How do you bind a surface that mixes charged groups with aromatic rings and aliphatic side chains? Covering the greasy parts releases water, but any charge buried along the way needs a new partner. That was the problem posed by this site on a lipoprotein from Empedobacter, and the binder was a nanobody of 119 residues.

The target sequence: MLKKILFLFIGMLIINSCTPLYNKKYLIKGDYPKITNNIETNGYYYRQYEKDGGITMLVLLNNGIAHIPNTGYGINDCGSPIDLECDIRIKEEQLVKFSNMKIDTDKQSNANIFLWNWGKYEIKNDTITIQWFYNIHGRLFLAEEKGKIINSKSIHFFNSKSYYSKKSQSGKSINNLYEFKPFDISVLYKKIPKRLIDKK

The starting nanobody: QVQLQESGGGLVQAGGSLRLSCAASGSPVSIMVVGWYRQAPGKLRELVAAINIDGETKYADSVKGRFTISRDNAKNTVYLQMNSLKAEDTAVYYCNAKVSDRGRLERYWGQGTQVTVSS

Computed backbone of the complex, before any changes:
């Protein structure tokens, strides 16, 4: 009787175990940025990788949600790493493709990273703090970057840290300049993970 | 840090076969998008084959039916099986990995391995 009850409890814990979401106490809470005219929300900010080409994207939604689309899971490539127009086109195509896909997000190694890398942002004066949950072997941890808003179309990030460990919380200096590009990202509002928006 | 090491290149006669290996360290290949690229003298680097985390593959038209990309998660290695090799396949072959690092897509290249196809 007791062994069967313990086995049922262990089984229930395994079955009911969702992807762990660590560091939630550090997540920006309840304070939507007062979105005025110091950032743009109808597109994305991007940075080109200097040596190999390609871009990384940062989307700031008008409801205080931040997202870093990881579009690298598409397999198309320009083959010419210094061609910014091609890099942008490829990443925009991948964003549209992945936003229309049905992907099983329960598997750790095959999780759709469109559903990862969501979080929040806040702005104090010209300083923006962005946060997002990233995956380490099926567990989600909080990362954070701080930047200076140069103008509504340009953000310079100067500090990066993760709440994964005490060592990573010391952070490190970075030097990443992002520029804005208008793009229809409206579909992303439908993709916001419910675990982020159900916090009142 | 992800590091990639290519091996398996060399000299081979036309019509022959080679298998290239891209051994990864620092992250599991199961969460990477891995591609093989090649660059011949005087030409731009071109994609040859790629495999994503879901196992979806893509091939350049010039290699379809002759080359096969595969992944061995236990050995943390991606392979390019090259059959029916032609002189036009002569190039330096590079392994590329794209992997999420703290929510950002990071890109890593190997040093390359020479493939030379003789008639």
């Amino acid at each position: 009787m007791l062994k069967k009850i313990l086995f049922l409890f262990i089984g229930m814990l395994i079955i009911n175990s969702c992807t762990p979401l660590y560091n939630k106490k550090y997540l920006i809470k309840g304070d939507y940025p007062k979105i005025t005219n110091n950032i743009e929300t109808n597109g994305y900010y991007y940075r080109q990788y200097e040596k190999d080409g390609g871009i990384t994207m940062l989307v700031l939604l008008n409801n205080g949600i931040a997202h870093i689309p990881n579009t690298g899971y598409g397999i198309n490539d320009c083959g010419s790493p210094i061609d910014l127009e091609c890099d942008i086109r490829i990443k925009e195509e991948q964003l549209v493709k992945f936003s229309n896909m049905k992907i099983d997000t329960d598997k750790q190694s095959n999780a759709n990273i469109f559903l990862w890398n969501w979080g929040k942002y806040e702005i104090k004066n010209d300083t923006i703090t962005i946060q997002w949950f990233y995956n380490i072997h099926g567990r989600l941890f909080l990362a954070e970057e701080k930047g200076k808003i140069i103008n509504s179309k340009s953000i310079h990030f100067f500090n990066s840290k993760s709440y994964y460990s005490k060592k990573s919380q010391s952070g490190k200096s970075i030097n990443n300049l992002y520029e804005f590009k208008p793009f229809d990202i409206s579909v992303l509002y439908k993709k916001i993970p419910k675990r982020l928006i159900d916090k009142k | 840090q992800v590091q990639l090491q290519e091996s398996g290149g060399g000299l081979v006669q036309a019509g022959g076969s080679l298998r290239l290996s891209c051994a990864a360290s620092g992250s599991p290949v199961s969460i990477m998008v891995v591609g093989w690229y090649r660059q011949a003298p005087g030409k731009l680097r071109e994609l040859v084959a790629a495999i994503n985390i879901d196992g979806e593959t893509k091939y350049a038209d010039s290699v379809k039916g002759r080359f096969t990309i595969s992944r061995d998660n236990a050995k943390n290695t991606v392979y390019l099986q090259m059959n029916s090799l032609k002189a036009e396949d002569t190039a330096v072959y590079y392994c590329n990995a794209k992997v999420s690092d703290r929510g950002r897509l990071e890109r890593y290249w190997g040093q390359g391995t020479q493939v030379t196809v003789s008639s």

Every structure and binding effect here was inferred by computation, and none was observed in an experiment. Numbering runs sequentially along each chain, without an antibody scheme.

At the start, the nanobody's CDR2 lay against the target's Tyr73 and Ile75, while CDR3 reached its Trp132, Glu145 and Asp77. Each mutant was made from the best design so far, the baseline, and compared with it.

## Mutant 1

What I53H/D54R/R104S did, basically, was reduce predicted binding. In the baseline, the binder's Ile53 had rested on the target's Tyr73, and Asp54 had only grazed its Asn110. The binder's Arg104 had formed a salt bridge with the target's Glu145 and a hydrogen bond with its Tyr178. Serine is too short and uncharged to replace that, but the mutant could not be placed reliably, and any of the changes might have contributed. We kept the starting design.

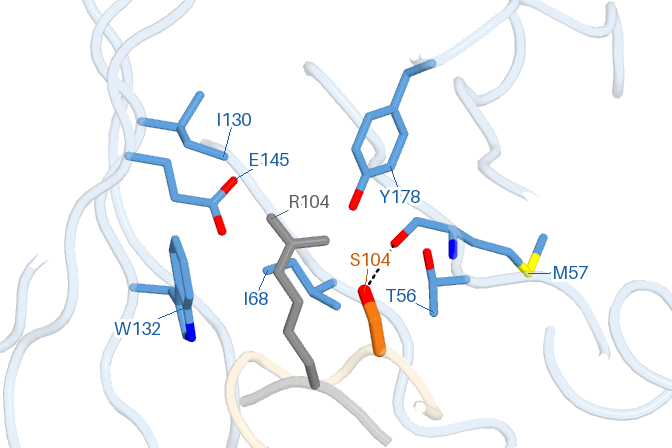
R104S near the target's Trp132, Glu145 and Tyr178, with the old side chain gray, the new one orange and target residues blue. In every panel, a dashed line is a polar contact in that particular model; the text goes by what most predictions agree on, which may be fewer bonds.

## Mutant 2

Here's what N52T/R102M/R104K did to this binder: it raised predicted affinity. The binder's Met102 kept the backbone hydrogen bond to the target's Trp132 and lay against its Tyr134 and Ala143. The old arginine's hydrogen bond to the target's Ser160 went, but so did a positive charge close to its Lys172, plausibly a good trade.

The binder's Lys104 still paired with the target's Glu145, gave up Tyr178, and now touched Thr56, Ile68 and Trp132. The binder's Thr52 lost the asparagine's contact with the target's Ile75. The whole nanobody also repositioned, so no single change could take the credit. This became the baseline.

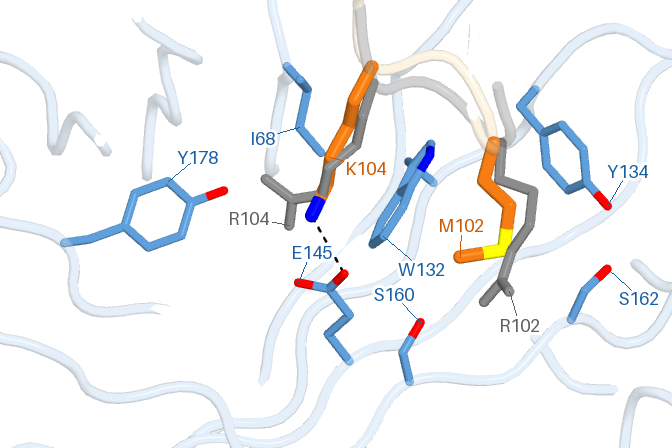
R102M and R104K among the target's Ile68, Trp132, Tyr134 and Glu145.

## Mutant 3

Against the target, V99P/S100D/R107Y was predicted to perform far worse than the baseline. The binder's Val99 and Ser100 had made little or no contact, but its Arg107 had formed salt bridges with the target's Asp77 and Asp87 and hydrogen bonds to the backbone of Asp52 and Pro81. Tyrosine offers such an acidic patch no positive charge, and proline may also have distorted the loop. No dependable complex emerged to tell these explanations apart.

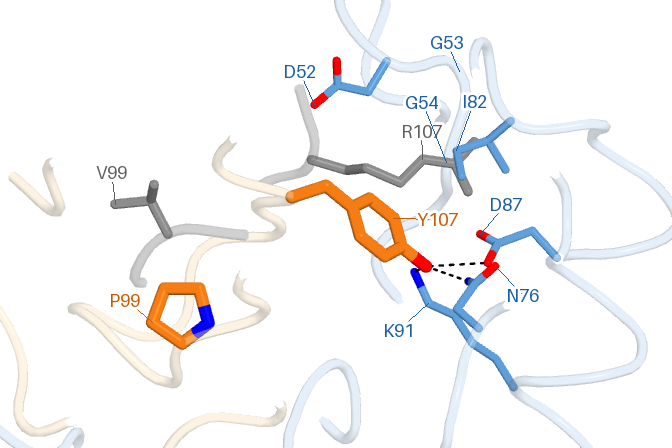
R107Y and V99P, with the target's Asp52, Asn76 and Asp87.

## Mutant 4

When E106H was introduced, predicted binding improved. Both glutamate and histidine at this binder position lay against the target's Tyr49, and a ring may simply suit that aromatic neighbor better than a carboxylate does. The binder's Lys104 also gained a hydrogen bond to the target's Tyr178. This was a lone change, so the gain belonged to it, and His106 joined the baseline.

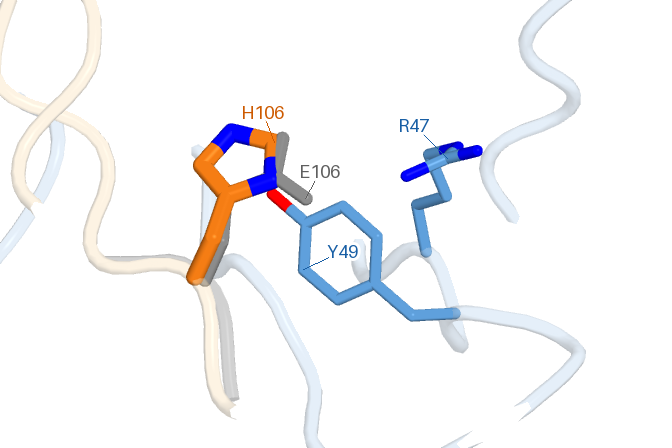
E106H beside the target's Arg47 and Tyr49.

## Mutant 5

Under K104R, the modelled interface became neither clearly stronger nor weaker. Like lysine, the binder's arginine ran along the target's Thr56, Ile68 and Trp132 to reach Glu145 and Tyr178. It also came near the like-charged Arg47 of the target, while the binder's Met102 lost touch with the target's Ser162. Apparently either long, positive side chain could serve. The baseline kept lysine.

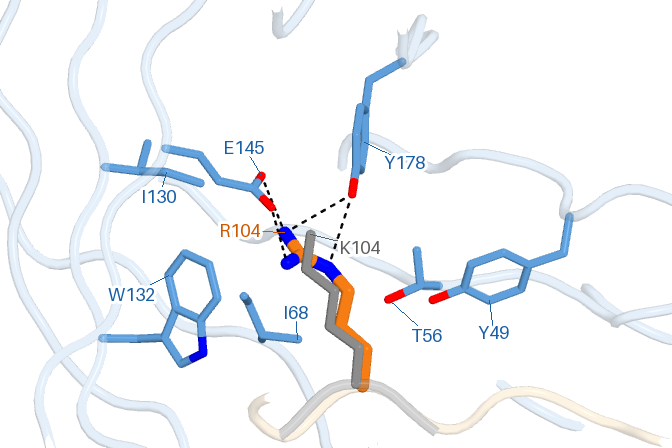
K104R among the target's Thr56, Ile68, Trp132, Glu145 and Tyr178.

## Mutant 6

Of the baseline and A50V/K58R/D101S/G103S, the better predicted binder was the baseline, by a wide margin. The binder's Ala50 had sat against the target's Ile75, and its Lys58 and Asp101 had made only glancing contacts. Its Gly103 had hydrogen-bonded through the backbone to the target's Asn70 and Asn117. Glycine permits tight turns and close approach, so even serine might have interfered, though the mutant's placement was too uncertain to check.

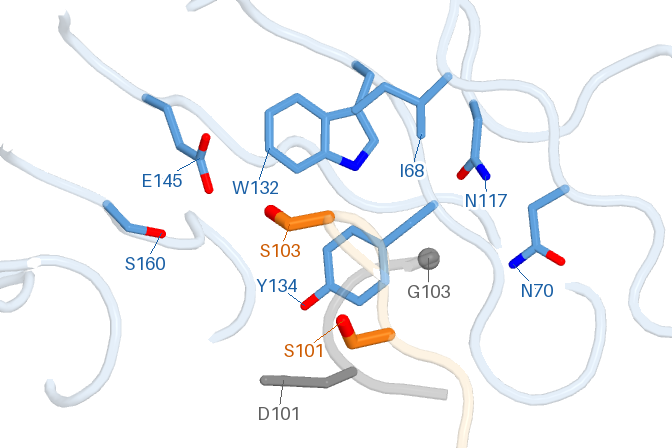
G103S and D101S laid onto the baseline's pose, near the target's Asn70, Asn117 and Trp132.

## Mutant 7

What K104R/H106E/R107Y did was sharply reduce predicted binding. The binder's Tyr107 touched the target's Tyr49 and Gly53 but abandoned the salt bridges to Asp77 and Asp87. The nanobody moved, and its Gly103 lost the hydrogen bond to the target's Asn70. New salt bridges, including one from the binder's Glu106 to the target's Arg47, did not compensate. Since K104R alone had been neutral, the likely causes were losing Arg107 and undoing the histidine change.

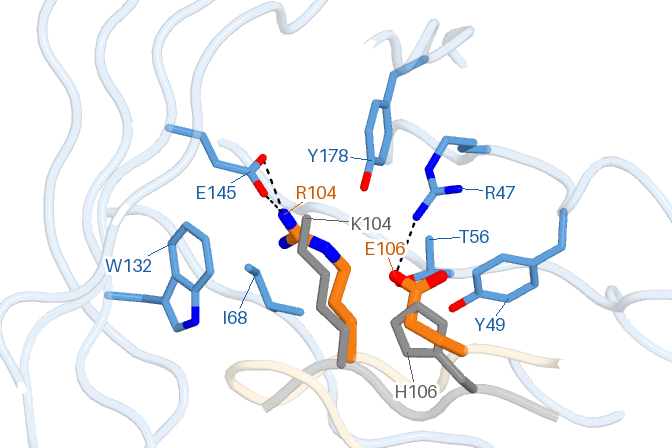
K104R and H106E, with the target's Arg47, Tyr49 and Glu145.

## Mutant 8

Here's what M102I did: it lowered predicted affinity drastically. The binder's methionine had lain against the target's Tyr134, Ala143 and Ser162, with its backbone bonded to Trp132. With isoleucine, the nanobody had no convincing position on the target. So hydrophobicity alone was not enough. Methionine and the original arginine are both flexible and unbranched near the backbone, and isoleucine's early branch may not have fitted.

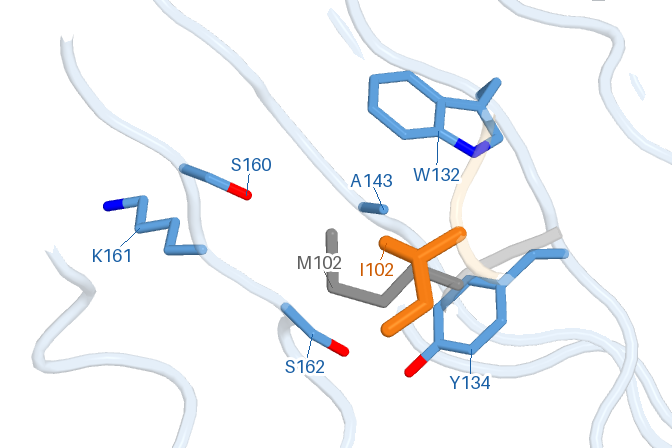
M102I near the target's Trp132, Tyr134, Ala143 and Ser162.

## Mutant 9

Against the target, A50L/G103H/H106I performed far worse than the baseline in the prediction. It enlarged the binder's Ala50 beside the target's Ile75, put a ring on the glycine that had bonded to the target's Asn70 and Asn117, and removed the histidine from the target's Tyr49. Crowding was a reasonable suspicion, but without a trustworthy structure we could not locate the damage.

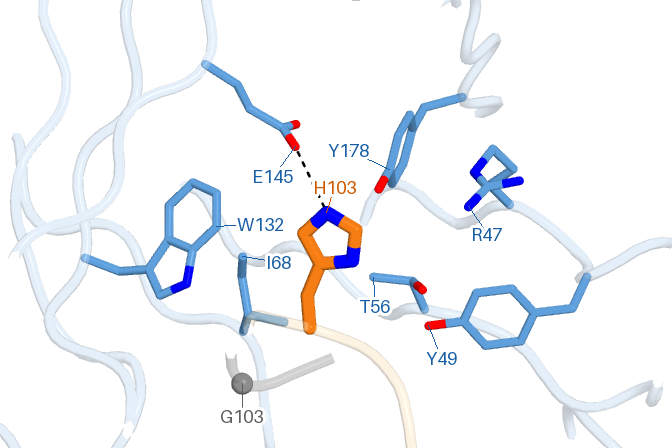
G103H, with the target's Arg47, Thr56, Trp132 and Glu145.

## Mutant 10

When G103T/K104S/H106I/R107K was introduced, predicted binding weakened. The nanobody settled differently, and its Thr103 traded the target's Asn70 and Asn117 for hydrogen bonds to Arg47, Thr56 and Glu145. Meanwhile the binder's Ser104 lost the salt bridge to Glu145, and its Ile106 left the target's Tyr49. Its Lys107, although positive, held the target's Asp52 without bridging to Asp77 or Asp87. The new contacts apparently could not repay those losses.

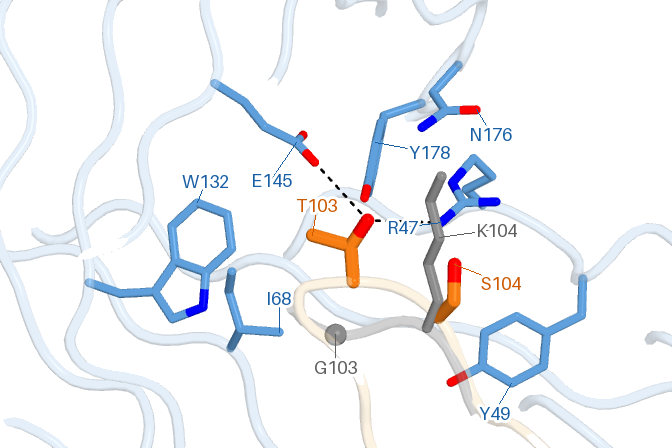
G103T and K104S near the target's Arg47, Trp132 and Glu145, with the old binder laid onto the new pose.

## Mutant 11

Under K104R/R107T/Y108D, the modelled interface became much weaker. The binder's Arg104 kept the salt bridge to the target's Glu145, and its Asp108 found a new one with the target's Lys51. But the short, neutral Thr107 made no lasting contact, the nanobody shifted, and its Gly103 again let go of the target's Asn70. Leaving the acidic patch without its arginine was the likeliest cost.

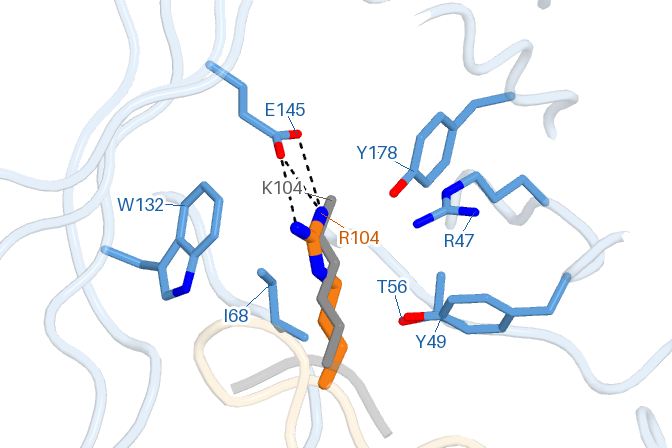
K104R, with the target's Arg47, Trp132, Glu145 and Tyr178.

## Mutant 12

Between the baseline and N96D/M102F/G103L/L105A, the prediction strongly favored the baseline. The binder's Met102 and Gly103, whose backbones had bonded to the target's Trp132, Asn70 and Asn117, both gained bulk. Its Leu105, which had leaned on Asn70, shrank, and its Asn96 became an acid near the target's Asp77. Any of these could have hurt, and no reliable binding mode was found.

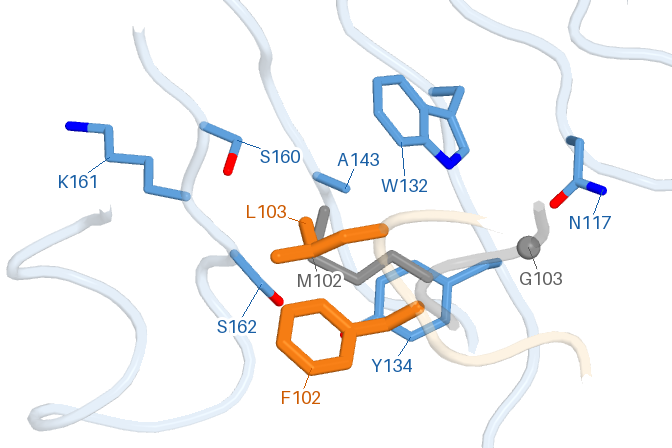
M102F and G103L near the target's Asn117, Trp132 and Tyr134.

## Mutant 13

What K104F/L105G/Y108W did, basically, was cut predicted binding severely. Phenylalanine could offer the greasy surface of the binder's Lys104, but nothing to pair with the target's Glu145. Glycine removed the binder's Leu105 side chain from the target's Asn70, while its Tyr108 had only brushed the target's Asp52. The complex was poorly defined, so these remained suspicions.

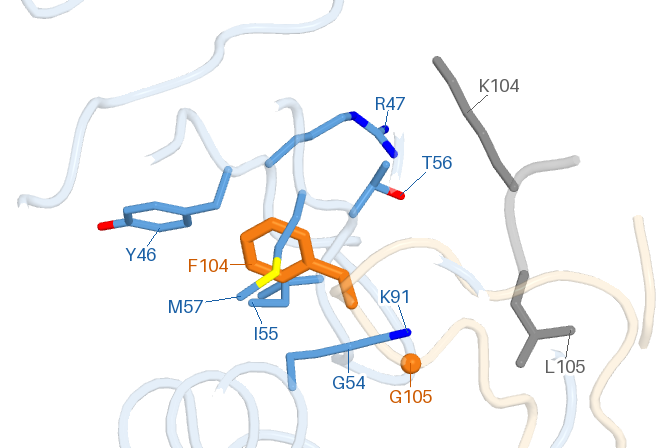
K104F and L105G laid onto the baseline's pose, near the target's Arg47, Ile55 and Thr56.

## Mutant 14

Here's what K98R/G103R/H106L/R107K did to the binder: it greatly lowered predicted affinity. The binder's Lys98 had hydrogen-bonded to the backbone of the target's Gly74, and swapping it for arginine looked mild. However, the mutant also replaced the binder's Gly103, the histidine on the target's Tyr49 and the arginine at its acidic patch. It could not be placed with any certainty, which fitted the earlier trouble at those positions without singling one out.

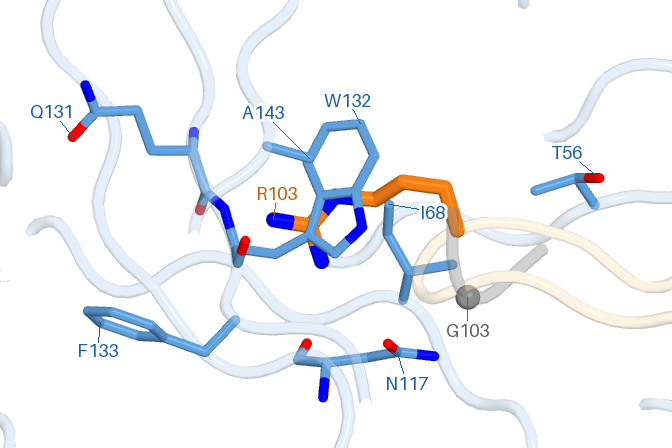
G103R laid onto the baseline's pose, near the target's Ile68, Asn117 and Trp132.

## Mutant 15

Against the target, P28I/V34M/S100N/K104R was predicted to perform better than the baseline. The binder's Asn100 reached the backbone of the target's Asn135, where serine had made no lasting contact, and its Arg104 kept lysine's partners. The binder's Ile28 and Met34 stayed off the target, yet its nearby Met32 now touched the target's Trp116, perhaps through a reshaped CDR1. Its Asp101 also gained a hydrogen bond to the target's Tyr49.

K104R had been neutral alone, which pointed toward the other changes without separating them. All four were carried forward.

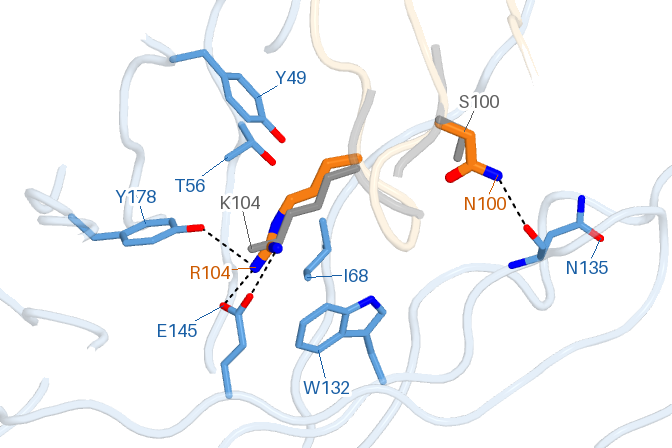
K104R and S100N, with the target's Trp132, Asn135, Glu145 and Tyr178.

## Mutant 16

When D101N was introduced, predicted binding stayed about the same. The binder's Asn101 lost aspartate's contact and hydrogen bond with the target's Tyr49, and its Asn100 let go of the target's Asn135. The contacts did not explain why this cost so little, though it suggested that neither bond was essential. The baseline kept aspartate.

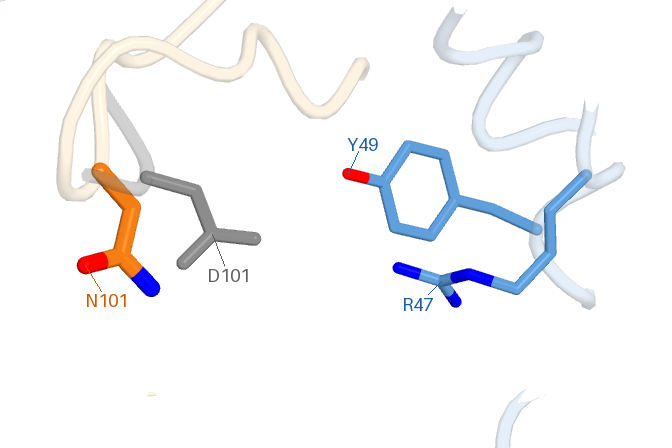
D101N beside the target's Arg47 and Tyr49.

## What the site favored

The best design overall was mutant 15, with a confidently modelled interface and far better predicted binding than the start. It carried P28I/V34M/N52T/S100N/R102M/E106H, with position 104 back at arginine.

Its sequence: QVQLQESGGGLVQAGGSLRLSCAASGSIVSIMVMGWYRQAPGKLRELVAAITIDGETKYADSVKGRFTISRDNAKNTVYLQMNSLKAEDTAVYYCNAKVNDMGRLHRYWGQGTQVTVSS

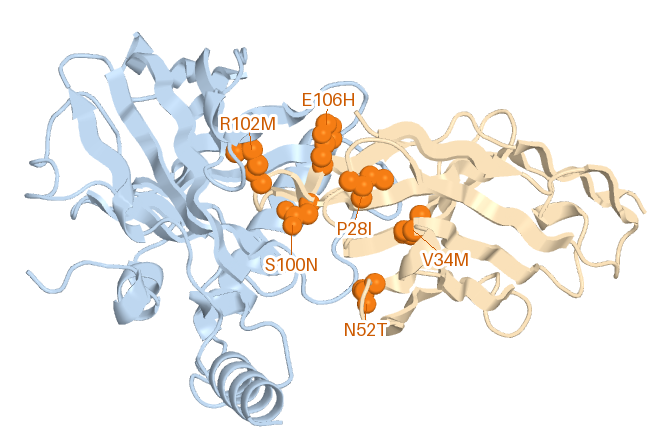
The final complex, with the target pale blue, the binder pale orange and side chains that differ from the start as orange spheres.

CDR3 carried most of the interface. The predictions favored flexible methionine at binder position 102, against the target's Tyr134 and Ala143, and glycine at 103, bonding through its backbone to the target's Asn70 and Asn117. At binder position 104 they accepted lysine or arginine, long enough to cross the target's Ile68 and Trp132 and pair with Glu145. They preferred histidine to glutamate at 106, on the target's Tyr49, and favored arginine at 107, facing the target's Asp52, Asp77 and Asp87. Binder position 101 tolerated either aspartate or asparagine.

The clearest thing to avoid was isoleucine at 102. The predictions also went against every mutant that gave Gly103 a side chain, removed the charge at 104 or replaced Arg107, even with lysine, although those changes always came with others. New salt bridges elsewhere did not make up for disturbing this core.